# Designing a nanobody against a YolD-like protein

The target is a YolD-like family protein from a Bacillota bacterium, possibly one domain of it.

Target sequence: MRERGMLKWAPYKSLEQQADYLARMEYERNKIPRPRMSEDKAEEINEILSNYKGETIIAKYWHDGYIYTIHGKIKEISSIYKYIKIEEIEIPFAKLTNLDYEN

The site has two parts. One is a helix carrying Glu39, Ala42, Glu43, Ile45, Asn46, Leu49 and Ser50, with Met37 and Phe93 nearby. The other is the Ser79–Tyr81 loop and the strand residue Lys82.

Starting nanobody: QVQLQESGGGLVQAGGSLRLSCAVSGITISPYIMYWYRQAPGKQRELVAIIYRRTTTYYADSAKGRFTISRDNTKNTVYLQMDNLKPEDTAVYYCNAGRIIVEYWGQGTQVTVSS

Folding the sequences together gives this model.
């Protein structure tokens, strides 16, 4: 938890600025490193991508400390640039953490 | 365990040639797309060339017409023939095997081109 008690002893930003600062600290503190992927999970994801026939996918990916989920059809799989594209989001292969079919 | 071992780097005069090899153990390369990357000091790693599972290739603009990637699946080895070398080709060259999200990297081999 961050320090609110410091308000009395230091030059201070407005309460709005202090709340923004505290929110940013919490955002940074909650970041996780990119998860390692087991060999089995990597092969599962590879099977979905290798056999892709236009199904709707639930993709999870890591970006800047957080895991995000996106739903959609894969518009592009690029072996040159090593990403998949779902909706307007390009997800690098290295940042993928899971793929599932939506059902 | 999977290992990609690059070799064939070294010091060469501008205009010269080198042939890099990437010997792979622990997997067979046949279902893999094979890549060469390079990284010069202080620069980001950049793609140089790709050879797909059969014969299709791709070259970065800096490599077109001078470099040739090839593969020999029976020897489990990938090659990069580099001709008409320039000082700006000086870098550590890395081999990479990719099958969509499954990938492996080599440790790199130094290429130094003197003017």
């Amino acid at each position: 938890m961050r320090e609110r008690g410091m308000l009395k002893w230091a030059p201070y930003k407005s309460l709005e600025q202090q709340a923004d600062y505290l929110a940013r600290m919490e955002y940074e503190r909650n970041k996780i490193p990119r998860p390692r992927m087991s060999e089995d999970k990597a092969e599962e994801i590879n099977e979905i991508l290798s056999n892709y026939k236009g199904e709707t996918i639930i993709a999870k990916y890591w970006h800047d400390g957080y895991i995000y989920t996106i739903h959609g059809k894969i518009k592009e799989i690029s072996s040159i640039y090593k990403y998949i594209k779902i909706e307007e989001i390009e997800i690098p292969f290295a940042k993928l953490t899971n793929l599932d079919y939506e059902n | 365990q999977v290992q990609l071992q690059e070799s064939g780097g070294g010091l060469v005069q501008a205009g010269g040639s080198l042939r890099l090899s990437c010997a792979v153990s622990g997997i067979t390369i046949s279902p893999y797309i094979m890549y060469w990357y390079r990284q010069a000091p202080g620069k980001q790693r950049e793609l140089v060339a790709i050879i797909y599972r059969r014969t299709t290739t791709y070259y970065a603009d800096s490599a077109k017409g001078r470099f040739t990637i090839s593969r020999d699946n029976t020897k489990n080895t990938v090659y990069l023939q580099m001709d008409n070398l320039k000082p700006e080709d000086t870098a550590v060259y890395y081999c990479n095997a990719g099958r969509i999200i499954v990938e492996y990297w080599g440790q790199g081999t130094q290429v130094t081109v003197s003017s």

Numbering is sequential along each chain, without an antibody scheme. All structures and binding verdicts here are computed, not measured. Every mutation is in the binder, and each mutant is built from and compared with the reference, the best design so far.

## Arg99Asn and Val102Tyr

In CDR3, Arg99 forms a salt bridge with target Glu43 and a backbone hydrogen bond to Asn46, while Val102 touches target Ala42. Would Arg99Asn with Val102Tyr disrupt binding?

Prediction: Yes, severely. No reliable binding mode emerges. Lost charge or added bulk beside the helix could be responsible.

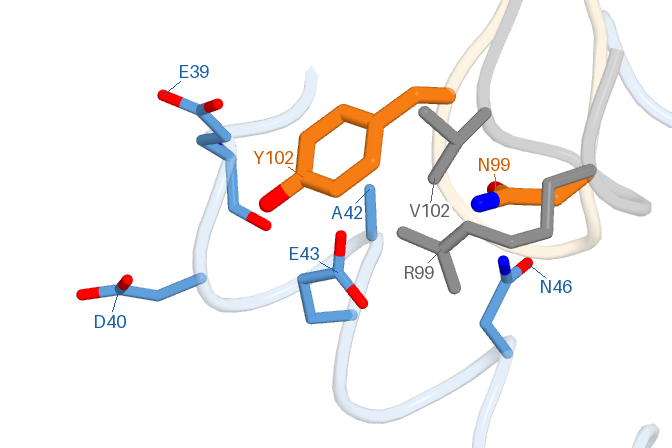
Arg99Asn and Val102Tyr overlaid on the reference pose near target Glu39, Ala42, Glu43 and Asn46, with old side chains gray, new ones orange and target residues blue. Each close-up shows one of several predicted models, with close polar atoms joined by dashes; the text goes by what most predictions agree on, which may be fewer bonds.

## Ile100Leu and Ile101Val

CDR3's Ile100 rests against target Leu49, Ser50 and Phe93. Ile101 nestles among target Met37, Ala42, Ile45 and Phe93, its backbone bonded to Asn46. With Ile100Leu and Ile101Val, would binding get stronger?

Prediction: Yes, it would, and this mutant becomes the reference. Leu100 meets target Asn46, Ser50 and Ser79, while Val101 keeps its predecessor's contacts. Along the target loop, binder Ile33 reaches Ser79, and Tyr35 and Tyr52 engage Ile80 as binder Ile50 and Tyr58 withdraw. The reshaped hydrophobic pair may seat the nanobody better, though neither mutation can be credited alone.

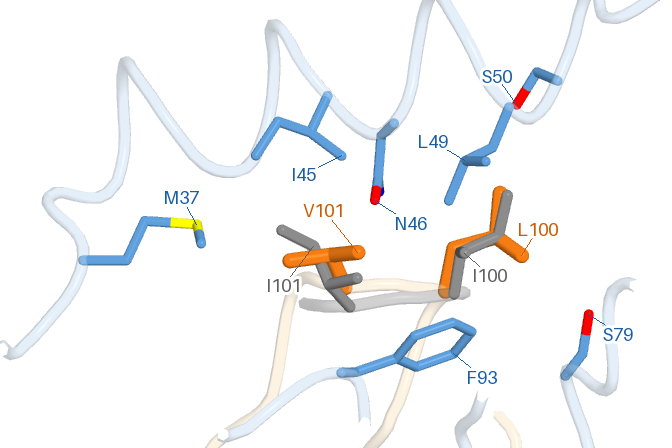
Ile100Leu and Ile101Val with target Met37, Ile45, Asn46, Leu49, Ser50, Ser79 and Phe93.

## Tyr35Lys and Val101Ile

Tyr35, in CDR1, hydrogen-bonds to the backbone of target Ser79 and Ile80 and leans on Lys82. Val101 occupies the hydrophobic patch around target Ile45. Does Tyr35Lys with Val101Ile improve recognition?

Prediction: No, recognition worsens sharply, and the pose is uncertain. Isoleucine fits at 101 in the starting design, so suspicion falls on placing a positive charge beside target Lys82.

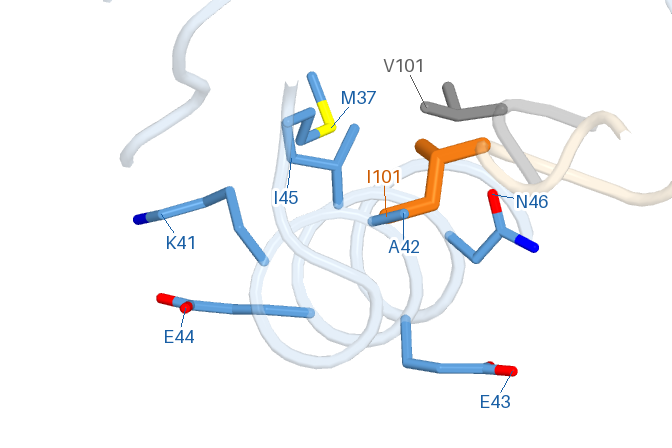
Val101Ile overlaid on the reference pose near target Met37, Ala42, Ile45 and Asn46.

## Tyr35Asn and Tyr104Arg

Tyr35 holds the target loop, and CDR3's Tyr104 hydrogen-bonds to target Glu39. Would Tyr35Asn with Tyr104Arg disrupt binding?

Prediction: Yes, badly, leaving no dependable pose. Arginine could in principle pair with Glu39, but asparagine is probably too short to replace tyrosine at the loop.

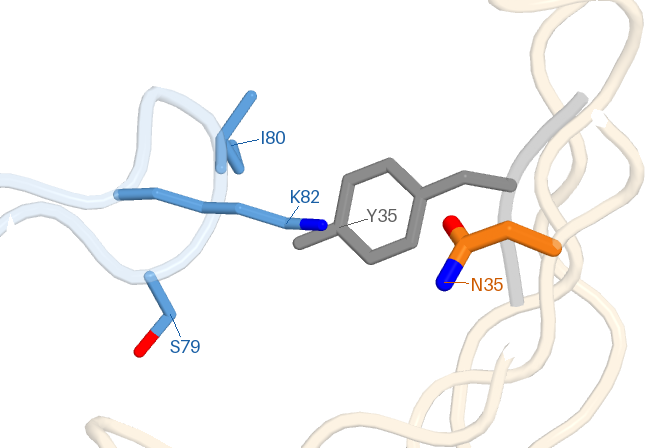
Tyr35Asn beside target Ser79, Ile80 and Lys82.

## Arg99Tyr and Leu100Gly

Arg99 pairs with target Glu43, and Leu100 touches target Asn46, Ser50 and Ser79. Would Arg99Tyr with Leu100Gly strengthen binding?

Prediction: No, it would weaken greatly. The model cannot place the binder with confidence. Tyrosine removes the charge, while glycine removes a packing side chain and may loosen CDR3.

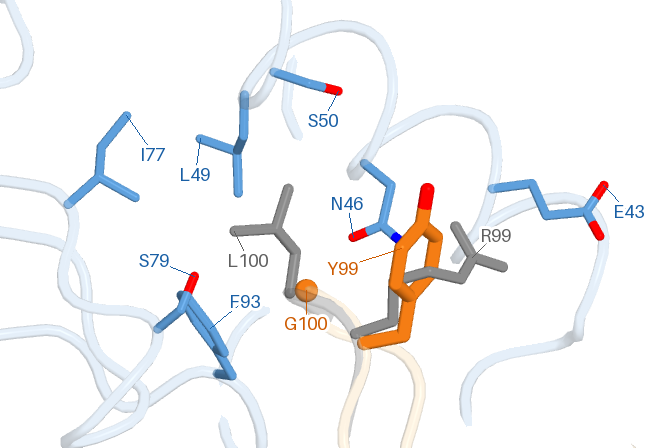
Arg99Tyr and Leu100Gly near target Glu43, Asn46, Ser50 and Ser79.

## Tyr35Gln and Asn96Tyr

Tyr35 lies against target Lys82, to which CDR3's Asn96 hydrogen-bonds. Does Tyr35Gln with Asn96Tyr improve recognition?

Prediction: No, it is much poorer. Tyr96 bonds to and rests on Lys82, but Gln35 only grazes it and loses the loop's backbone bonds. Binder Glu103 also loses its salt bridge to Lys82. A tyrosine at 96 apparently cannot stand in for one at 35.

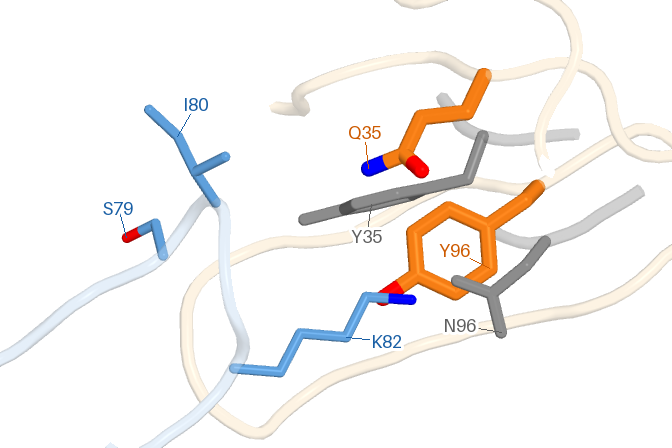
Tyr35Gln and Asn96Tyr beside target Ser79, Ile80 and Lys82.

## Tyr35Met and Leu100Phe

Tyr35 bonds to the target loop, while Leu100 lies between that loop and the helix. Would Tyr35Met with Leu100Phe disrupt binding?

Prediction: Yes, heavily, with no trustworthy arrangement of the complex. Methionine lacks tyrosine's hydroxyl, a plausible cause, although the bulkier Phe100 may contribute.

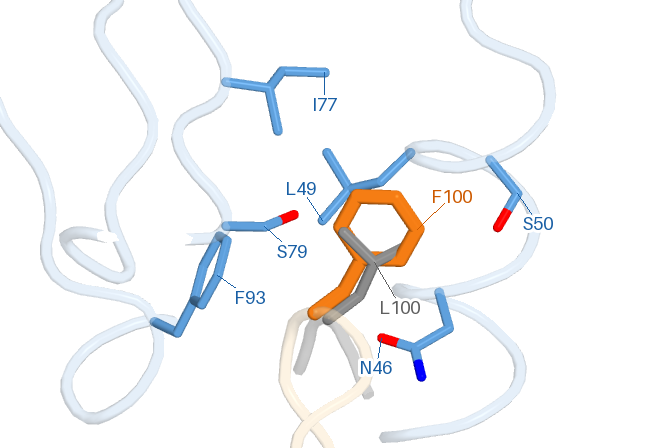
Leu100Phe among target Asn46, Leu49, Ser50, Ile77, Ser79 and Phe93.

## Tyr35Leu and Val101Leu

Tyr35 meets target Ser79, Ile80 and Lys82, and Val101 meets target Met37, Ala42, Ile45 and Phe93. With Tyr35Leu and Val101Leu, would binding get stronger?

Prediction: No, it would be far weaker, and the pose is unresolved. Leucine's side chain cannot hydrogen-bond at 35, and its different branching may fit poorly at 101.

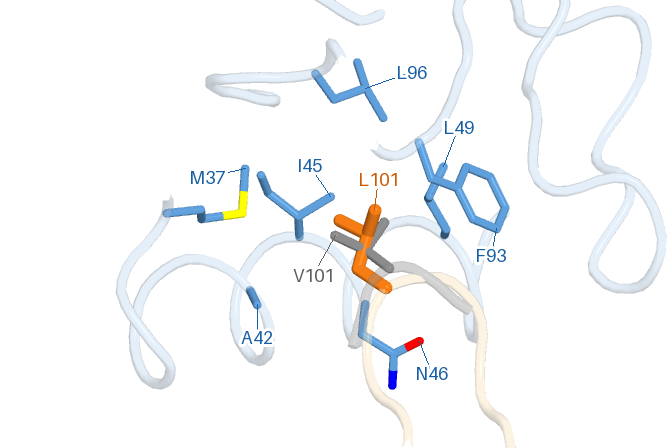
Val101Leu near target Met37, Ala42, Ile45 and Phe93.

## Leu100Asn and Val101Ala

Leu100 and Val101 supply hydrophobic bulk on either side of target Asn46. Does Leu100Asn with Val101Ala improve recognition?

Prediction: No, recognition falls steeply, and no convincing complex forms. Making one residue polar and shrinking the other probably leaves too little nonpolar surface to bury.

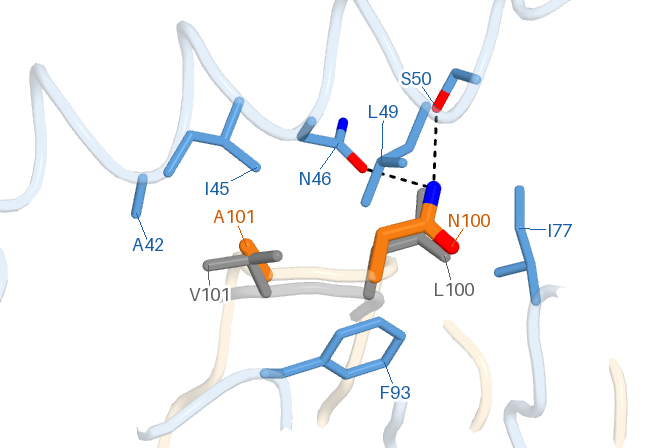
Leu100Asn and Val101Ala near target Ala42, Ile45, Asn46, Ser50 and Phe93.

## Tyr35Gly and Tyr104Phe

Tyr35 hydrogen-bonds to the target loop, and Tyr104 to target Glu39. Would Tyr35Gly with Tyr104Phe disrupt binding?

Prediction: Yes, to a large degree. Gly35 makes no lasting contact, and Phe104 merely brushes Glu39. Both hydroxyls are gone, and losing the ring at 35 probably leaves a gap as well.

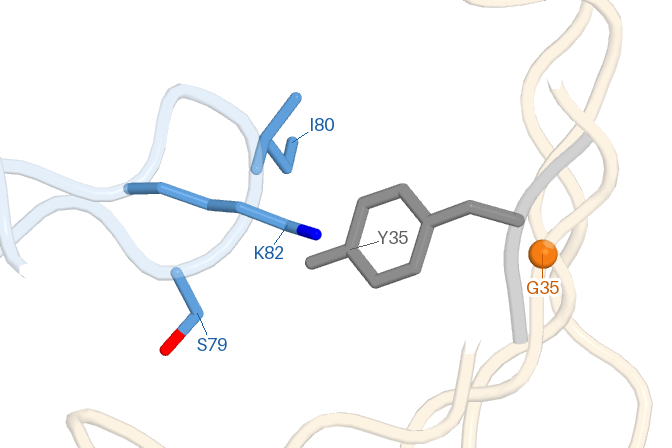
Tyr35Gly beside target Ser79, Ile80 and Lys82.

## Arg99Lys and Leu100Asn

Arg99 bridges to target Glu43, and Leu100 sits against target Asn46, Ser50 and Ser79. Would Arg99Lys with Leu100Asn strengthen binding?

Prediction: No, it would weaken markedly. Lys99 keeps the backbone bond to Asn46 but, despite its charge, not the salt bridge. Asn100 bonds to Ser79 and touches target Phe93, while binder Tyr104 releases target Glu39. The new polar bond seemingly cannot repay these losses.

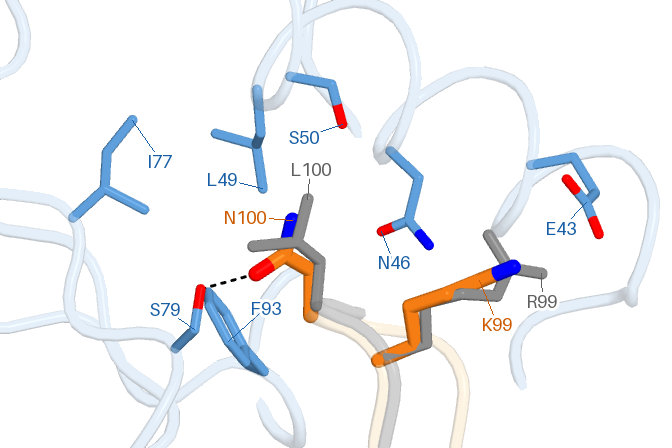
Arg99Lys and Leu100Asn near target Glu43, Asn46, Ser79 and Phe93.

## Ile50Glu and Tyr104Phe

Ile50, in CDR2, only skims target Ile80, and Tyr104 bonds to target Glu39. Does Ile50Glu with Tyr104Phe improve recognition?

Prediction: No, it worsens greatly. Glu50 and Phe104 hardly reach those partners. Binder Tyr35 loses its bond to Ile80, and Tyr52 its contact there. A charge beside this hydrophobic residue may unsettle the loop contacts, though the missing hydroxyl at 104 could also matter.

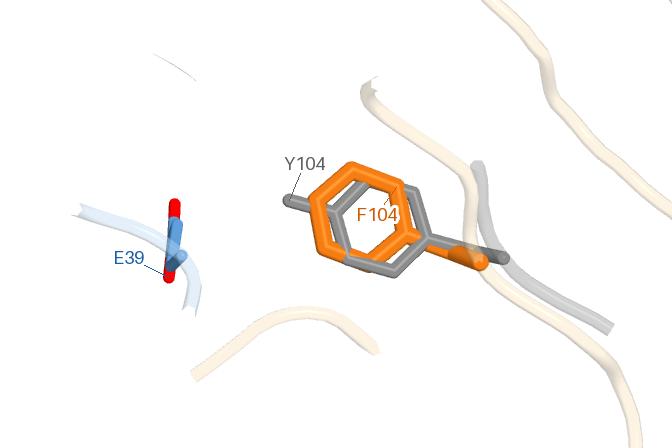
Tyr104Phe beside target Glu39.

## Arg99Ser and Val102Thr

Arg99 pairs with target Glu43, while Val102 touches target Ala42 and Glu43. Would Arg99Ser with Val102Thr disrupt binding?

Prediction: Yes, drastically, and the binder's placement becomes doubtful. Threonine nearly matches valine in shape, so losing the long, charged arginine is the likelier cause.

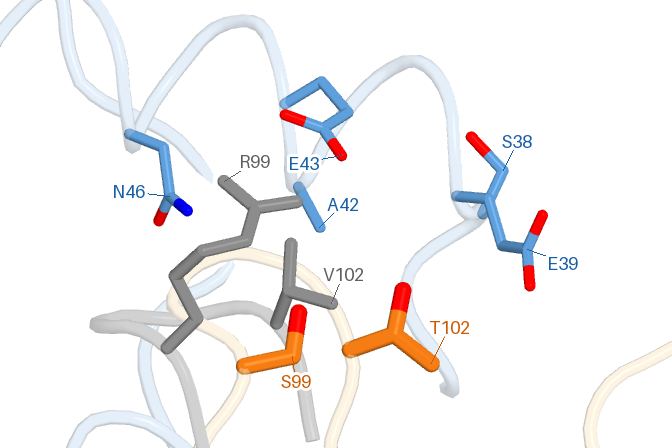
Arg99Ser and Val102Thr overlaid on the reference pose near target Glu39, Ala42, Glu43 and Asn46.

## Arg99Gln and Glu103Ala

In CDR3, Arg99 and Glu103 form salt bridges with target Glu43 and Lys82, respectively. With Arg99Gln and Glu103Ala, would binding get stronger?

Prediction: No, it would be much weaker, without a credible pose. Neutralizing both probably removes charge pairing from both parts of the site.

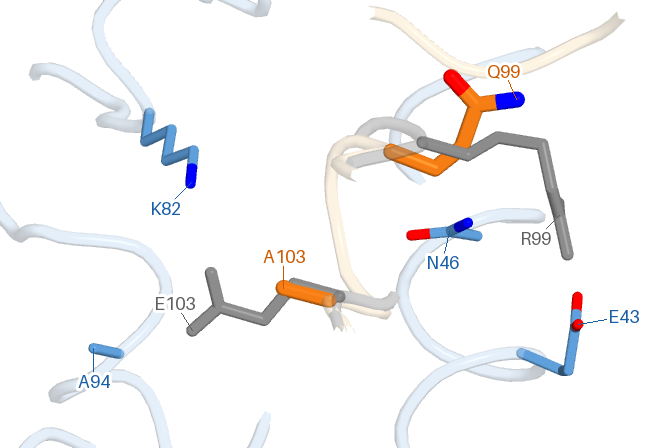
Arg99Gln and Glu103Ala overlaid on the reference pose near target Glu43, Asn46, Lys82 and Ala94.

## Tyr52Asp and Val102Arg

CDR2's Tyr52 rests on target Ile80, and Val102 on target Ala42 and Glu43. Does Tyr52Asp with Val102Arg improve recognition?

Prediction: Yes, greatly, and this mutant becomes the reference. Arg102 forms a salt bridge with target Glu39 and hydrogen-bonds to its backbone. Asp52 scarcely touches Ile80, but binder Tyr35 and Ile50 close against it, with Ile50 also reaching target Tyr81.

The gain comes despite the loss of the Arg99 salt bridge and the Tyr104 hydrogen bond. Arginine's reach and charge appear to suit the acidic helix, while removing the ring at 52 may let the loop settle closer. The two effects cannot be separated.

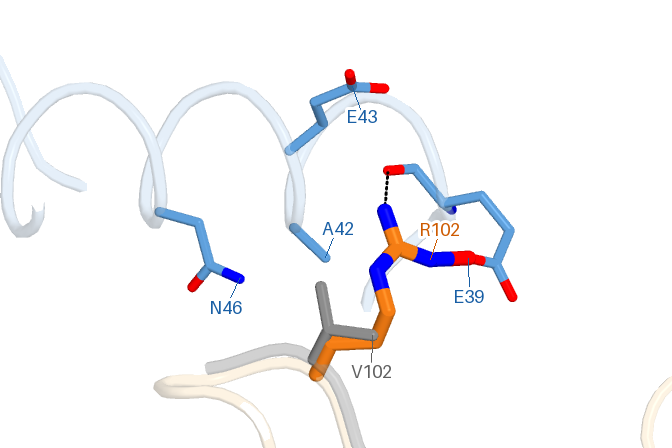
Val102Arg beside target Glu39, Ala42, Glu43 and Asn46.

## Tyr35Met and Arg99Phe

Tyr35 bonds to the target loop and touches Ile80 and Lys82. Arg99 now offers just its backbone bond to target Asn46. Would Tyr35Met with Arg99Phe disrupt binding?

Prediction: Yes, severely. Phe99 preserves that bond, but Met35 retains only the Lys82 contact, and binder Ile50 leaves target Tyr81. The lost grip on the loop probably matters, as may the lost positive charge near the acidic helix.

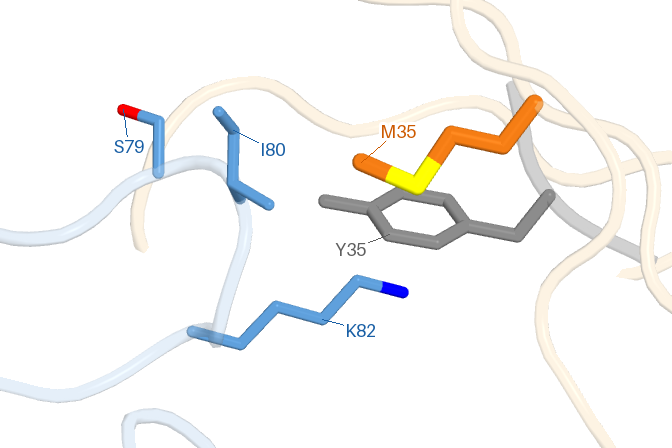
Tyr35Met beside target Ser79, Ile80 and Lys82.

## Leu100Phe and Arg102Leu

Leu100 now touches target Asn46, Ser50 and Phe93, and Arg102 holds target Glu39. Would Leu100Phe with Arg102Leu strengthen binding?

Prediction: No, it would weaken instead. Phe100 adds contacts with target Leu49 and Ile77, and Arg99 regains its salt bridge, but Leu102 simply rests on target Ala42. The extra contacts seem not to make up for releasing Glu39.

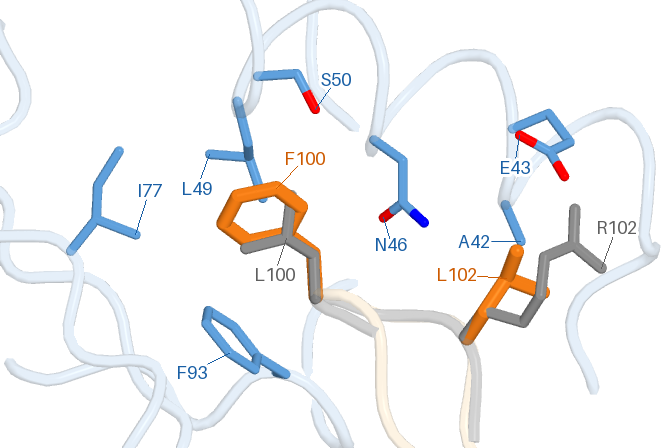
Leu100Phe and Arg102Leu near target Ala42, Asn46, Leu49, Ile77 and Phe93.

## Val101Ile and Glu103Asp

Val101 sits among target Met37, Ala42, Ile45 and Phe93, while Glu103 pairs with target Lys82. Does Val101Ile with Glu103Asp improve recognition?

Prediction: No, it worsens greatly. Ile101 trades Phe93 for packing against target Asn46 and Leu96. Asp103 keeps the salt bridge, but binder framework residue Tyr37 loses its hydrogen bond to Lys82. These modest shifts do not readily explain so large a drop.

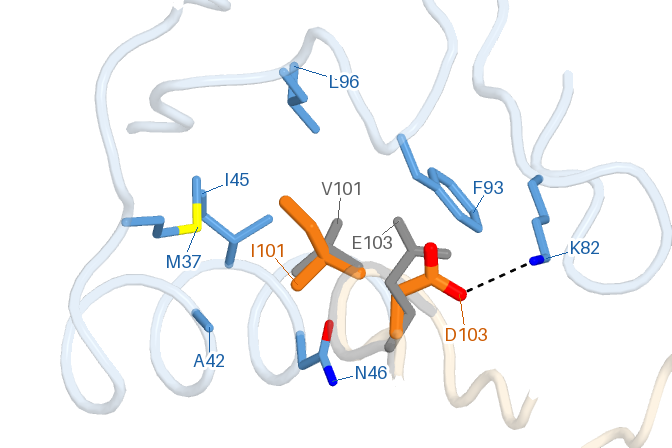
Val101Ile and Glu103Asp near target Met37, Ile45, Lys82, Phe93 and Leu96.

## What this target wants from a binder

The best design carries Tyr52Asp, Ile100Leu, Ile101Val and Val102Arg. It is predicted to bind far better than the start, with a confidently modelled interface.

Final sequence: QVQLQESGGGLVQAGGSLRLSCAVSGITISPYIMYWYRQAPGKQRELVAIIDRRTTTYYADSAKGRFTISRDNTKNTVYLQMDNLKPEDTAVYYCNAGRLVREYWGQGTQVTVSS

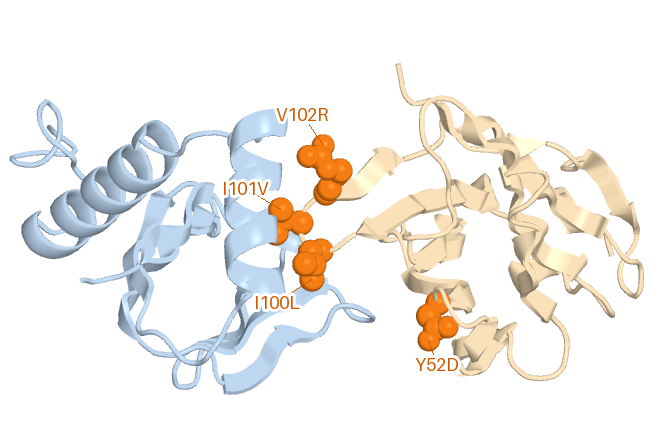
The final complex, with the target pale blue, the binder pale orange and side chains that differ from the start shown as orange spheres.

At the target loop, the predictions favor Tyr35, which combines ring packing with hydrogen bonds to the backbone of Ser79 and Ile80. Binder Ile33, Ile50 and Tyr58 surround target Ile80 with nonpolar surface, and position 52 needs no ring. Target Lys82 is held by polar partners: binder Tyr37, Asn96 and Glu103.

At the helix, they favor moderately sized hydrophobic side chains, Leu100 and Val101, with backbone bonds from 99 and 101 to target Asn46. They also favor a long, positive side chain, Arg102, reaching target Glu39.

The predictions argue against replacing Tyr35 or Arg99, since every such mutant fares far worse, although the best design does without Arg99's salt bridge. They also discourage glycine or asparagine at 100, alanine or leucine at 101, a negative charge at 50, and shortening or neutralizing Glu103. Because every mutant carries a pair of mutations, each single-position preference remains an inference.